The target is a Golgin subfamily A member 7/ERF4 domain-containing protein from Nematocida.

Target sequence: MSIVYIPALTRNSLTTFEETLPSPLYARVSENEWKEIIICLNQYLFKRRDKLLFKVLAPVLIGNILRSITNAYVDKQVQKYLAKKNLILSHRGIHIHHPKDRQYSGIDVSIYSSVSSPINIQ

Starting binder sequence: SRAFLEAVKANFGKANKREFRATIEGMRDFSDLMYDDFSEDARREIASILGRAEGLVDDYYERGLGTRDEFVDAFSRLFVRFVELFKEVL

Predicted structure:
């Protein structure tokens, strides 16, 4: 098993996960399928970013509460999305780890043999 | 919980009109984010909470009605109910 890292990079004040298909995945997933996954994850990353309104709330507690429930909601939606995608991708030996594991600074992607028994060739 | 409500009240006790209105806008923005995940009943309750929160701010700051303590307590209870409603959906 190997791990590929997909960084989140900031360009023009917008932070996004890199859409480029990493070379270890070339034989396992198409560029279009990969791009669609990363675009979806970038939509969730965008939903998670700090809102200016939360920063201007006088009591730090109130802003932190609203930020905390926003983050919890987004983390849950990402978990549901990745559960569906990983179910399909597991047959190609791919597992996309939740971005929260790195505080959304990037995504770890495990690459392993799909189950290589004769059953999985069918 | 009772401790959470008291912490929220302590924080809102320090807030000004602009901060109360910003809190309502933050609650509205968050409810819009989750709109599709709410039942119709939950959507109605959220709309009621937001409308009542606006009414409390208008009554206290624009119409001079009620005491500071009554206003802060009522607003805080609406905010706590809002948070509890979203936690149950999550």
């Amino acid at each position: 098993m190997s791990i590929v890292y997909i960084p989140a990079l900031t360009r023009n004040s917008l932070t996004t996960f890199e859409e480029t298909l990493p070379s270890p995945l070339y034989a396992r997933v198409s560029e279009n399928e990969w791009k669609e996954i990363i675009i979806c994850l970038n939509q969730y990353l965008f939903k998670r970013r700090d809102k200016l309104l939360f920063k201007v709330l006088a009591p730090v507690l109130i802003g932190n509460i609203l930020r905390s429930i926003t983050n919890a909601y987004v983390d849950k939606q990402v978990q549901k999305y990745l559960a569906k995608k990983n179910l399909i991708l597991s047959h190609r030996g791919i597992h996309i780890h939740h971005p929260k594991d790195r505080q959304y600074s990037g995504i770890d992607v495990s690459i392993y043999s799909s189950v290589s028994s004769p059953i999985n060739i069918q | 919980s009772r401790a959470f409500l008291e912490a929220v009240k302590a924080n809102f006790g320090k807030a000004n009109k602009r901060e109360f209105r910003a809190t309502i806008e933050g609650m509205r923005d968050f409810s819009d984010l989750m709109y599709d995940d709410f039942s119709e009943d939950a959507r109605r309750e959220i709309a009621s909470i937001l409308g009542r929160a606006e009414g409390l701010v208008d009554d206290y700051y624009e119409r001079g009605l009620g005491t500071r303590d009554e206003f802060v307590d009522a607003f805080s209870r609406l905010f706590v109910r809002f948070v509890e409603l979203f936690k149950e959906v999550l």

All the structures and binding effects we discuss are computed rather than measured, so they may be mistaken.

## Variant 1: A22F and M34F

We begin with two mutations in binder helix 2, A22F and M34F, and the result is a large predicted loss. Originally, A22 just grazes target L53, V56 and L57, while M34 rests against target Y73. With both phenylalanines, the binder cannot be placed reliably on the target. Crowding is plausible, but we cannot pin it on either ring. Mutations carry forward only when a variant improves on the best design so far, our baseline, so we keep the starting sequence.

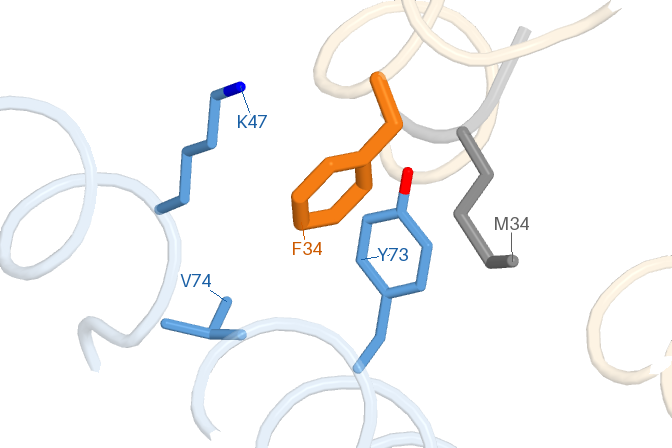
Binder mutation M34F is shown with target K47, Y73 and V74, with the old side chain gray, the new one orange and the target residues blue. Throughout, dashed lines are the polar contacts of just the one model drawn; the text counts only contacts that most of the models share.

## Variant 2: F86A

F86A, in binder helix 4, is predicted to be beneficial. The phenylalanine has no consistent contact with the target. The alanine lightly touches target I69, and binder L90 now packs against that residue too. Removing an idle ring may let this end of the helix settle more comfortably. F86A joins the baseline.

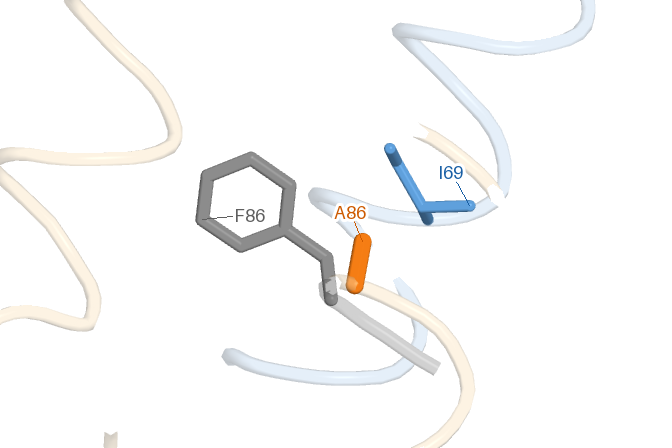
Binder mutation F86A is shown beside target I69.

## Variant 3: V8F and L90M

Pairing V8F in helix 1 with L90M at the binder's tail is expected to reduce affinity greatly. The methionine keeps leucine's packing and adds a backbone hydrogen bond to target K76. Position 8, however, switches from target I62 to I65, and binder F4 and V83 both lose I65. The new ring may be displacing its own neighbors.

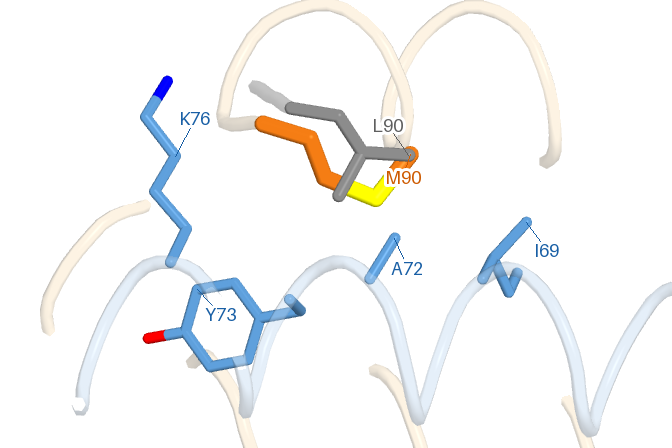
Binder mutation L90M appears with target I69, A72, Y73 and K76.

## Variant 4: F30I and M34V

Next come F30I and M34V in binder helix 2, and this variant outperforms the baseline in silico. Position 30 shifts from target I69 and T70 to L66 and I69, while position 34 stays on target Y73. Binder L33 gains target T70, and binder V83 and A86 pack against target I69 as L90 lets go of it. Compact, branched side chains seem to fit this hydrophobic helix better, though we cannot divide the credit. Both mutations enter the baseline alongside F86A.

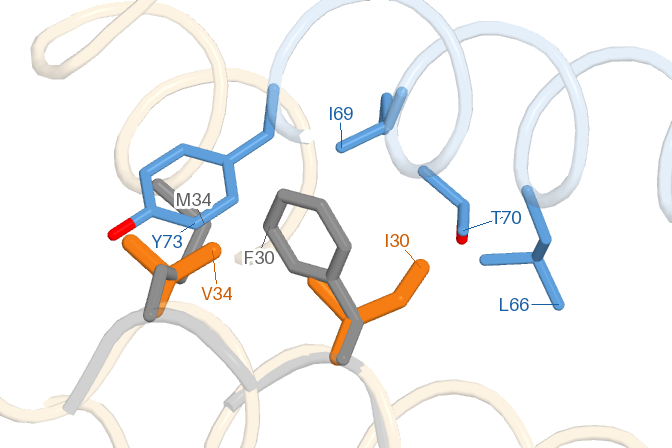
Binder mutations F30I and M34V are drawn with target L66, I69, T70 and Y73.

## Variant 5: D37E and F82K

With D37E in helix 2 and F82K in helix 4, the binder is far inferior by the score. D37 packs against target Y73 and hydrogen-bonds to it; the longer glutamate trades this for salt bridges to target K76 and K80. F82 brushes target L66, whereas lysine finds no lasting partner. Exposed salt bridges may be poor compensation, or the charge at 82 may disturb nearby hydrophobic packing.

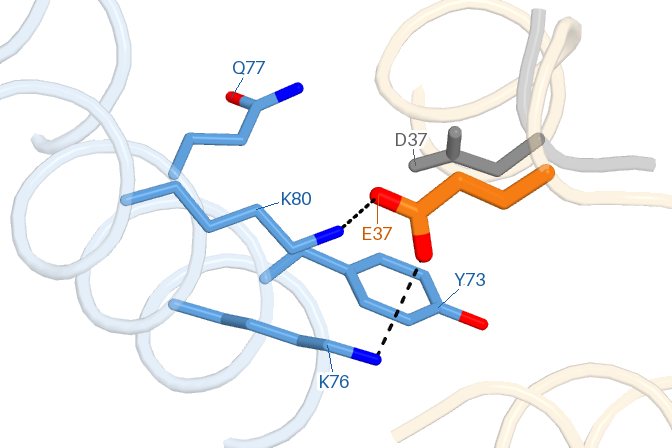
Binder mutation D37E is shown with target Y73, K76, Q77 and K80.

## Variant 6: E19V and A86M

E19V in binder helix 2 and A86M in helix 4 together give a predicted loss. E19 lies against target A58 and hydrogen-bonds to its backbone. Valine's side chain cannot make that bond and meets target L57 instead. Methionine contacts target I69, as alanine already does. Either the missing bond or the renewed bulk at 86 could be responsible.

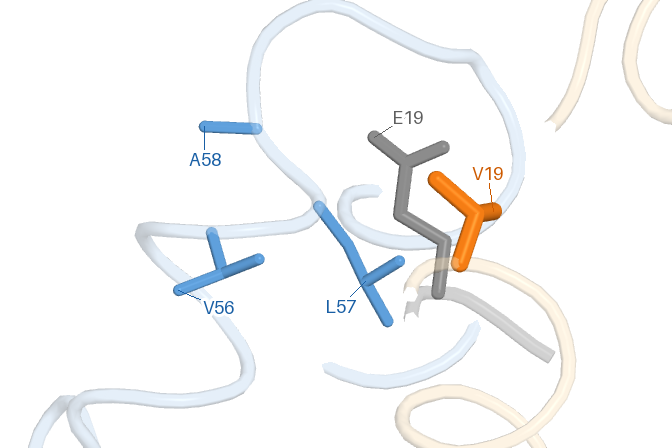
Binder mutation E19V appears beside target V56, L57 and A58.

## Variant 7: I30A

On its own, I30A in binder helix 2 is predicted to be deleterious. Alanine gives up target L66 and I69 and contacts Y73 instead. Binder L33 loses target T70, and binder D37 exchanges its hydrogen bond to target Y73 for salt bridges to K76 and K80. We can infer that position 30 needs enough hydrophobic bulk to hold this stretch in place.

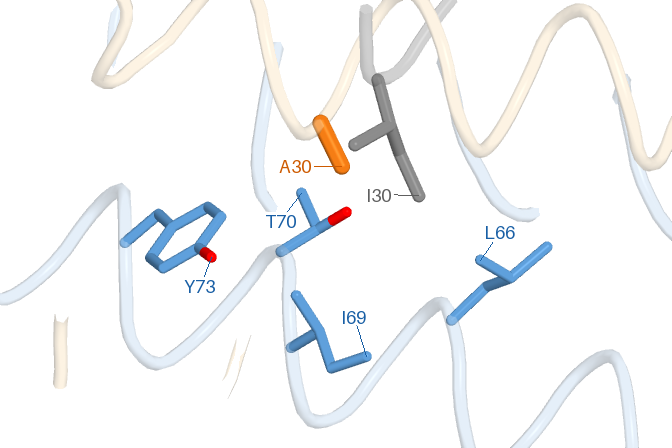
Binder mutation I30A is drawn with target L66, I69, T70 and Y73.

## Variant 8: G26M

G26M, one turn earlier in binder helix 2, is predicted to be neutral. Glycine scarcely reaches target L53 and L66, while methionine packs against target F54, A58 and L66. Binder M27 and F82 also gain L66, but binder I30 loses target I69. Perhaps these changes cancel out. The baseline keeps its glycine.

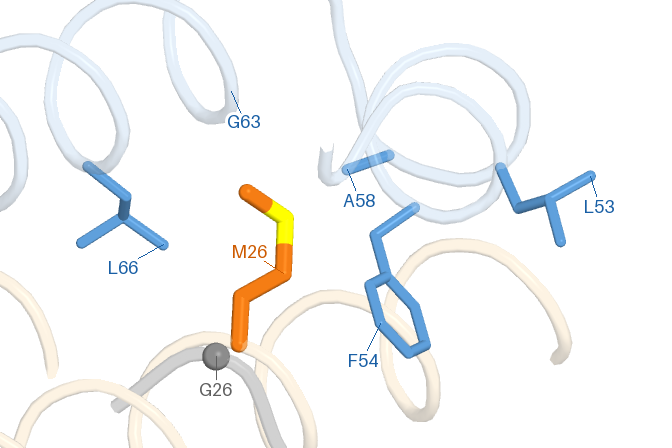
Binder mutation G26M is shown among target L53, F54, A58, G63 and L66.

## Variant 9: V83I and V89Q

Here we make V83I and V89Q in binder helix 4, and the variant underperforms in silico. Isoleucine meets the same target residues as valine, I65 and I69. Glutamine keeps the backbone hydrogen bond to target K76 and reaches Y73. Meanwhile, binder D37 loses target Y73 entirely, and binder L90 loses its bond to K76. Those indirect losses may outweigh the added contacts.

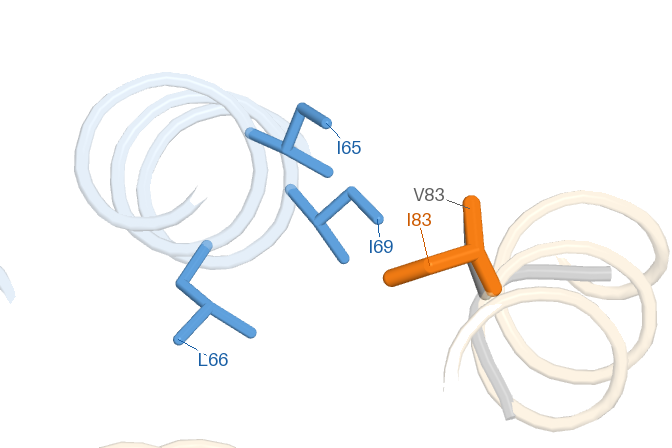
Binder mutation V83I appears with target I65, L66 and I69.

## Variant 10: V34Y and D37Y

Two tyrosines in binder helix 2, V34Y and D37Y, bring a large predicted loss. Both positions still touch target Y73 and now extend to Q77, with Y37 also reaching target K76. But the hydrogen bond from position 37 disappears, and binder L33 comes away from target T70 and Y73. Together, the rings may prop the helices apart.

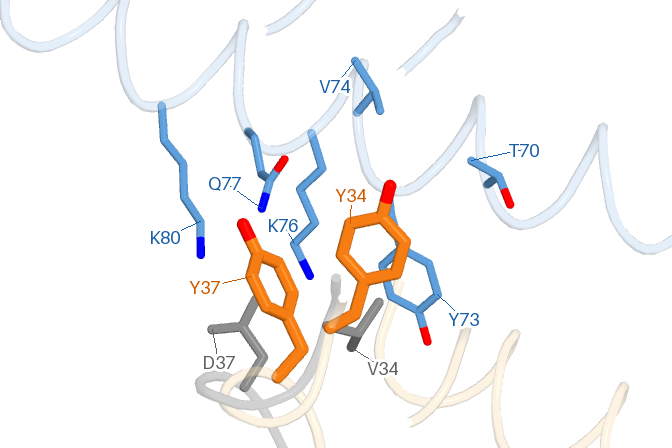
Binder mutations V34Y and D37Y are shown with target T70, Y73, V74, K76, Q77 and K80.

## Variant 11: N11Y and G26I

Combining N11Y in binder helix 1 with G26I in helix 2 is predicted to be strongly deleterious. Asparagine nestles against target P59, L61 and I62; tyrosine keeps only I62 and adds V60. Isoleucine gathers target L53, F54, L57 and L66, yet binder F79 loses target I65. Since position 26 tolerates methionine, added size there is an incomplete explanation. Isoleucine's branching or the altered fit at 11 may matter more.

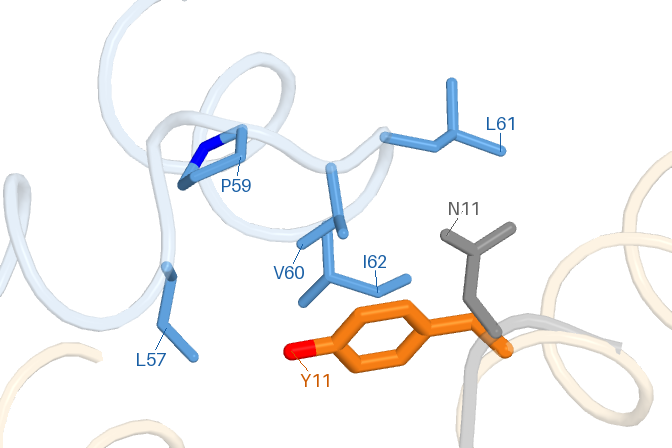
Binder mutation N11Y is drawn beside target L57, P59, V60, L61 and I62.

## Variant 12: A22Y

The single mutation A22Y, in binder helix 2, is expected to reduce affinity. Alanine sits against target L57. Tyrosine retains that contact and adds target V56, and binder E25 picks up target L53. These contacts do not explain the loss, although the earlier variant with a ring at 22 also fares poorly.

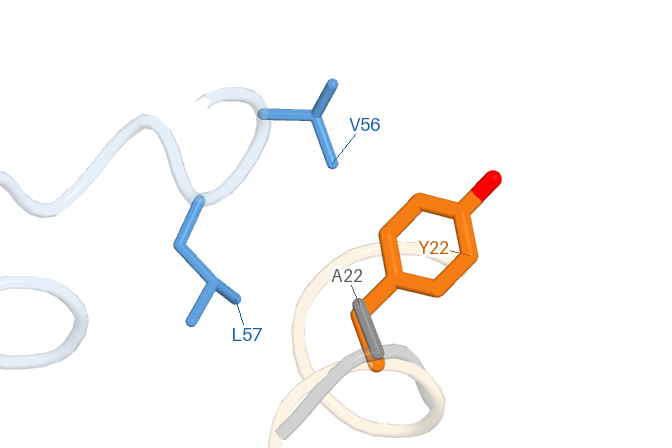
Binder mutation A22Y appears next to target V56 and L57.

## Variant 13: E19P

With E19P, near the start of helix 2, the binder is inferior by the score. Glutamate's packing and hydrogen bond with target A58 give way to a glancing contact with target L57. Proline may also alter the helix, but the valine variant loses the same A58 interactions, which suggests that they are worth keeping.

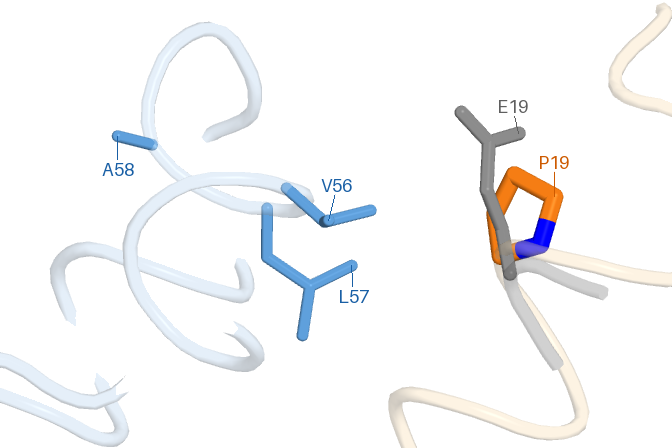
Binder mutation E19P is shown with target V56, L57 and A58.

## Variant 14: T23A and I30S

Now take T23A and I30S, both in binder helix 2: the pair underperforms by a wide margin in silico. Position 23 keeps its faint contacts with target L57, I62 and L66. Serine at 30, like alanine, leaves target L66 and I69 for Y73, and binder D37 again loses its hydrogen bond. The repeated pattern points toward position 30, where a small polar group seems ill suited, though T23A may contribute.

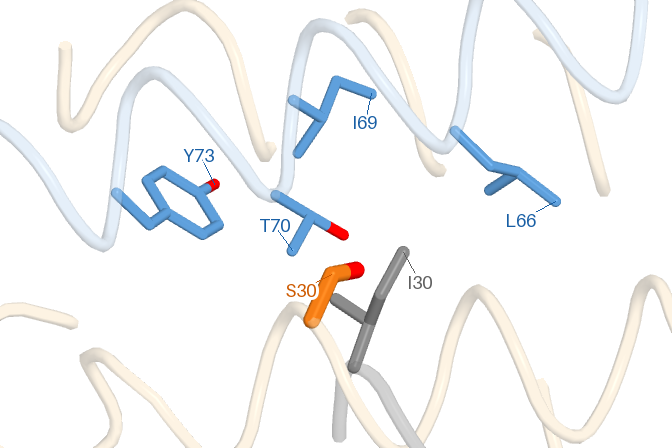
Binder mutation I30S is drawn with target L66, I69, T70 and Y73.

## Variant 15: F79N and L90G

F79N in helix 4, together with L90G at the binder's tail, is expected to reduce affinity sharply. F79 spans target I62, I65 and L66, while asparagine reaches only I62. Glycine preserves the backbone hydrogen bond to target K76 but has no side chain to cover A72 and Y73. Both mutations remove hydrophobic packing, which probably accounts for the outcome.

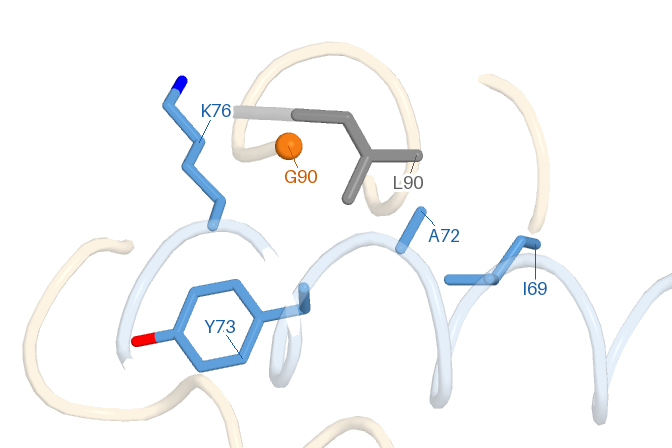
Binder mutation L90G appears with target I69, A72, Y73 and K76.

## Variant 16: F4Y and V34W

For F4Y in binder helix 1 and V34W in helix 2, we get a predicted loss. Position 4 stays on target I65. Tryptophan keeps target Y73 and adds I69, but binder I30 loses I69 and binder L33 loses target T70. The large ring may compete with its neighbors, although we cannot exclude a cost from the new hydroxyl at 4.

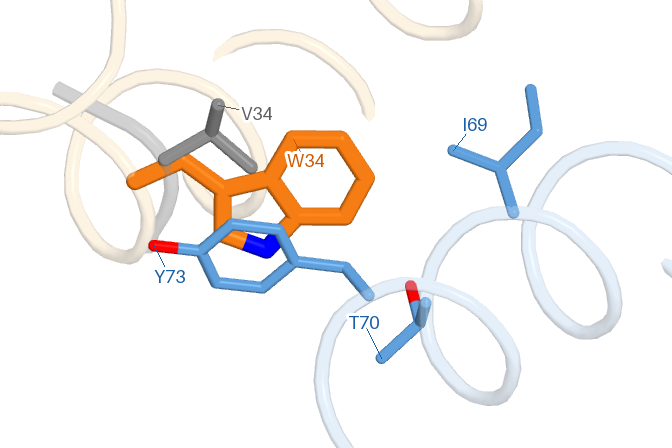
Binder mutation V34W is shown beside target I69, T70 and Y73.

## Variant 17: T23F and V34W

V34W returns with T23F, also in binder helix 2, and this variant is far inferior by the score. Threonine only skims the target, whereas phenylalanine presses against target L57, P59 and I62. Tryptophan again adds target I69. In exchange, binder A22, L33 and V83 lose target L57, T70 and I65, respectively. Bulk at two points on one helix may unseat the packing around it.

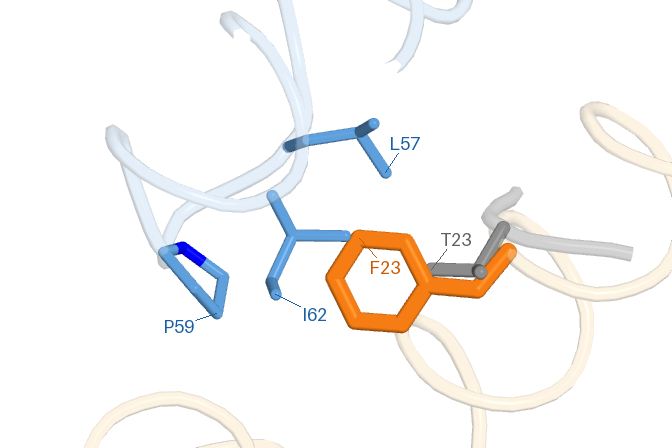
Binder mutation T23F is drawn with target L57, P59 and I62.

## Variant 18: L33K

L33K alone, in binder helix 2, produces a large predicted loss. Leucine lies against target K47, T70 and Y73. Lysine keeps the first two and hydrogen-bonds to the K47 backbone, but it loses Y73. It also brings a positive charge close to a target lysine. The new bond apparently cannot repay those costs.

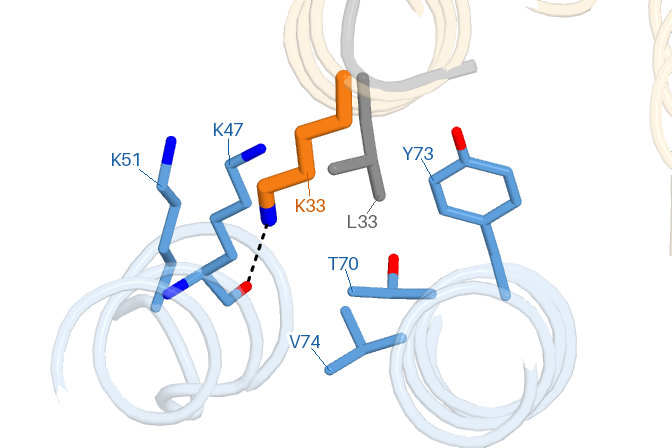
Binder mutation L33K appears among target K47, K51, T70, Y73 and V74.

## Variant 19: D37L and F82Y

D37L in binder helix 2 with F82Y in helix 4 is predicted to be highly deleterious. Leucine still touches target Y73 but cannot replace aspartate's hydrogen bond. Tyrosine at 82, like phenylalanine, only grazes target L66. Binder I30 and L33 also lose target I69 and T70, respectively. The missing bond may loosen helix 2, but the two mutations are not separated here.

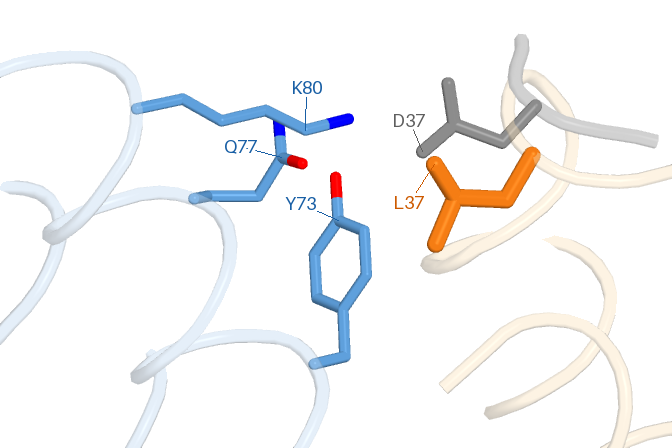
Binder mutation D37L is shown with target Y73, Q77 and K80.

## What the target wants

The best design overall is variant 4, which carries F30I, M34V and F86A and is far superior to the start by the score. Its interface is predicted with confidence.

Final binder sequence: SRAFLEAVKANFGKANKREFRATIEGMRDISDLVYDDFSEDARREIASILGRAEGLVDDYYERGLGTRDEFVDAFSRLFVRFVELAKEVL

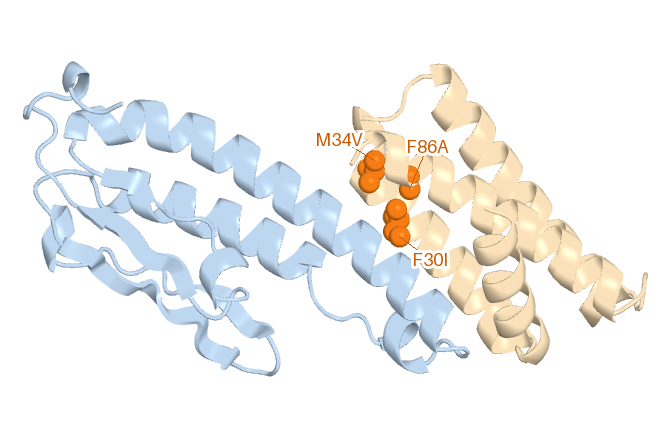
The whole complex shows the target in pale blue and the binder in pale orange, with side chains that differ from the start as orange spheres.

The predictions favor a close hydrophobic fit along target I62, I65, L66, I69 and Y73. Binder F4, F12 and F79 supply aromatic rings around I62 and I65, with V83 beside them and N11 against target P59, L61 and I62. Farther along, the preference is for aliphatic side chains on the binder: isoleucine at 30, leucine at 33 and 90, valine at 34, and a small alanine at 86. Single mutations give the clearest evidence for positions 30, 33 and 86, and also support alanine at 22 and glutamate at 19.

Around that core, the favored design keeps hydrogen bonds from binder E19 to the backbone of target A58, from binder D37 to target Y73, and from the backbone of binder V89 and L90 to target K76. Binder D29 forms a salt bridge with target K51, although no variant tests it.

The predictions disfavor a positive charge at binder position 33, a very small residue at 30, and rings at 22 or 86. With less certainty, because the mutations come in pairs, they also disfavor rings at 8, 11, 23 and 34, replacing D37, and stripping the side chains at 79 and 90. On this target, an added contact often comes at the expense of a neighboring one, so the modelled preference is for side chains that fill their own space and leave the surrounding packing intact.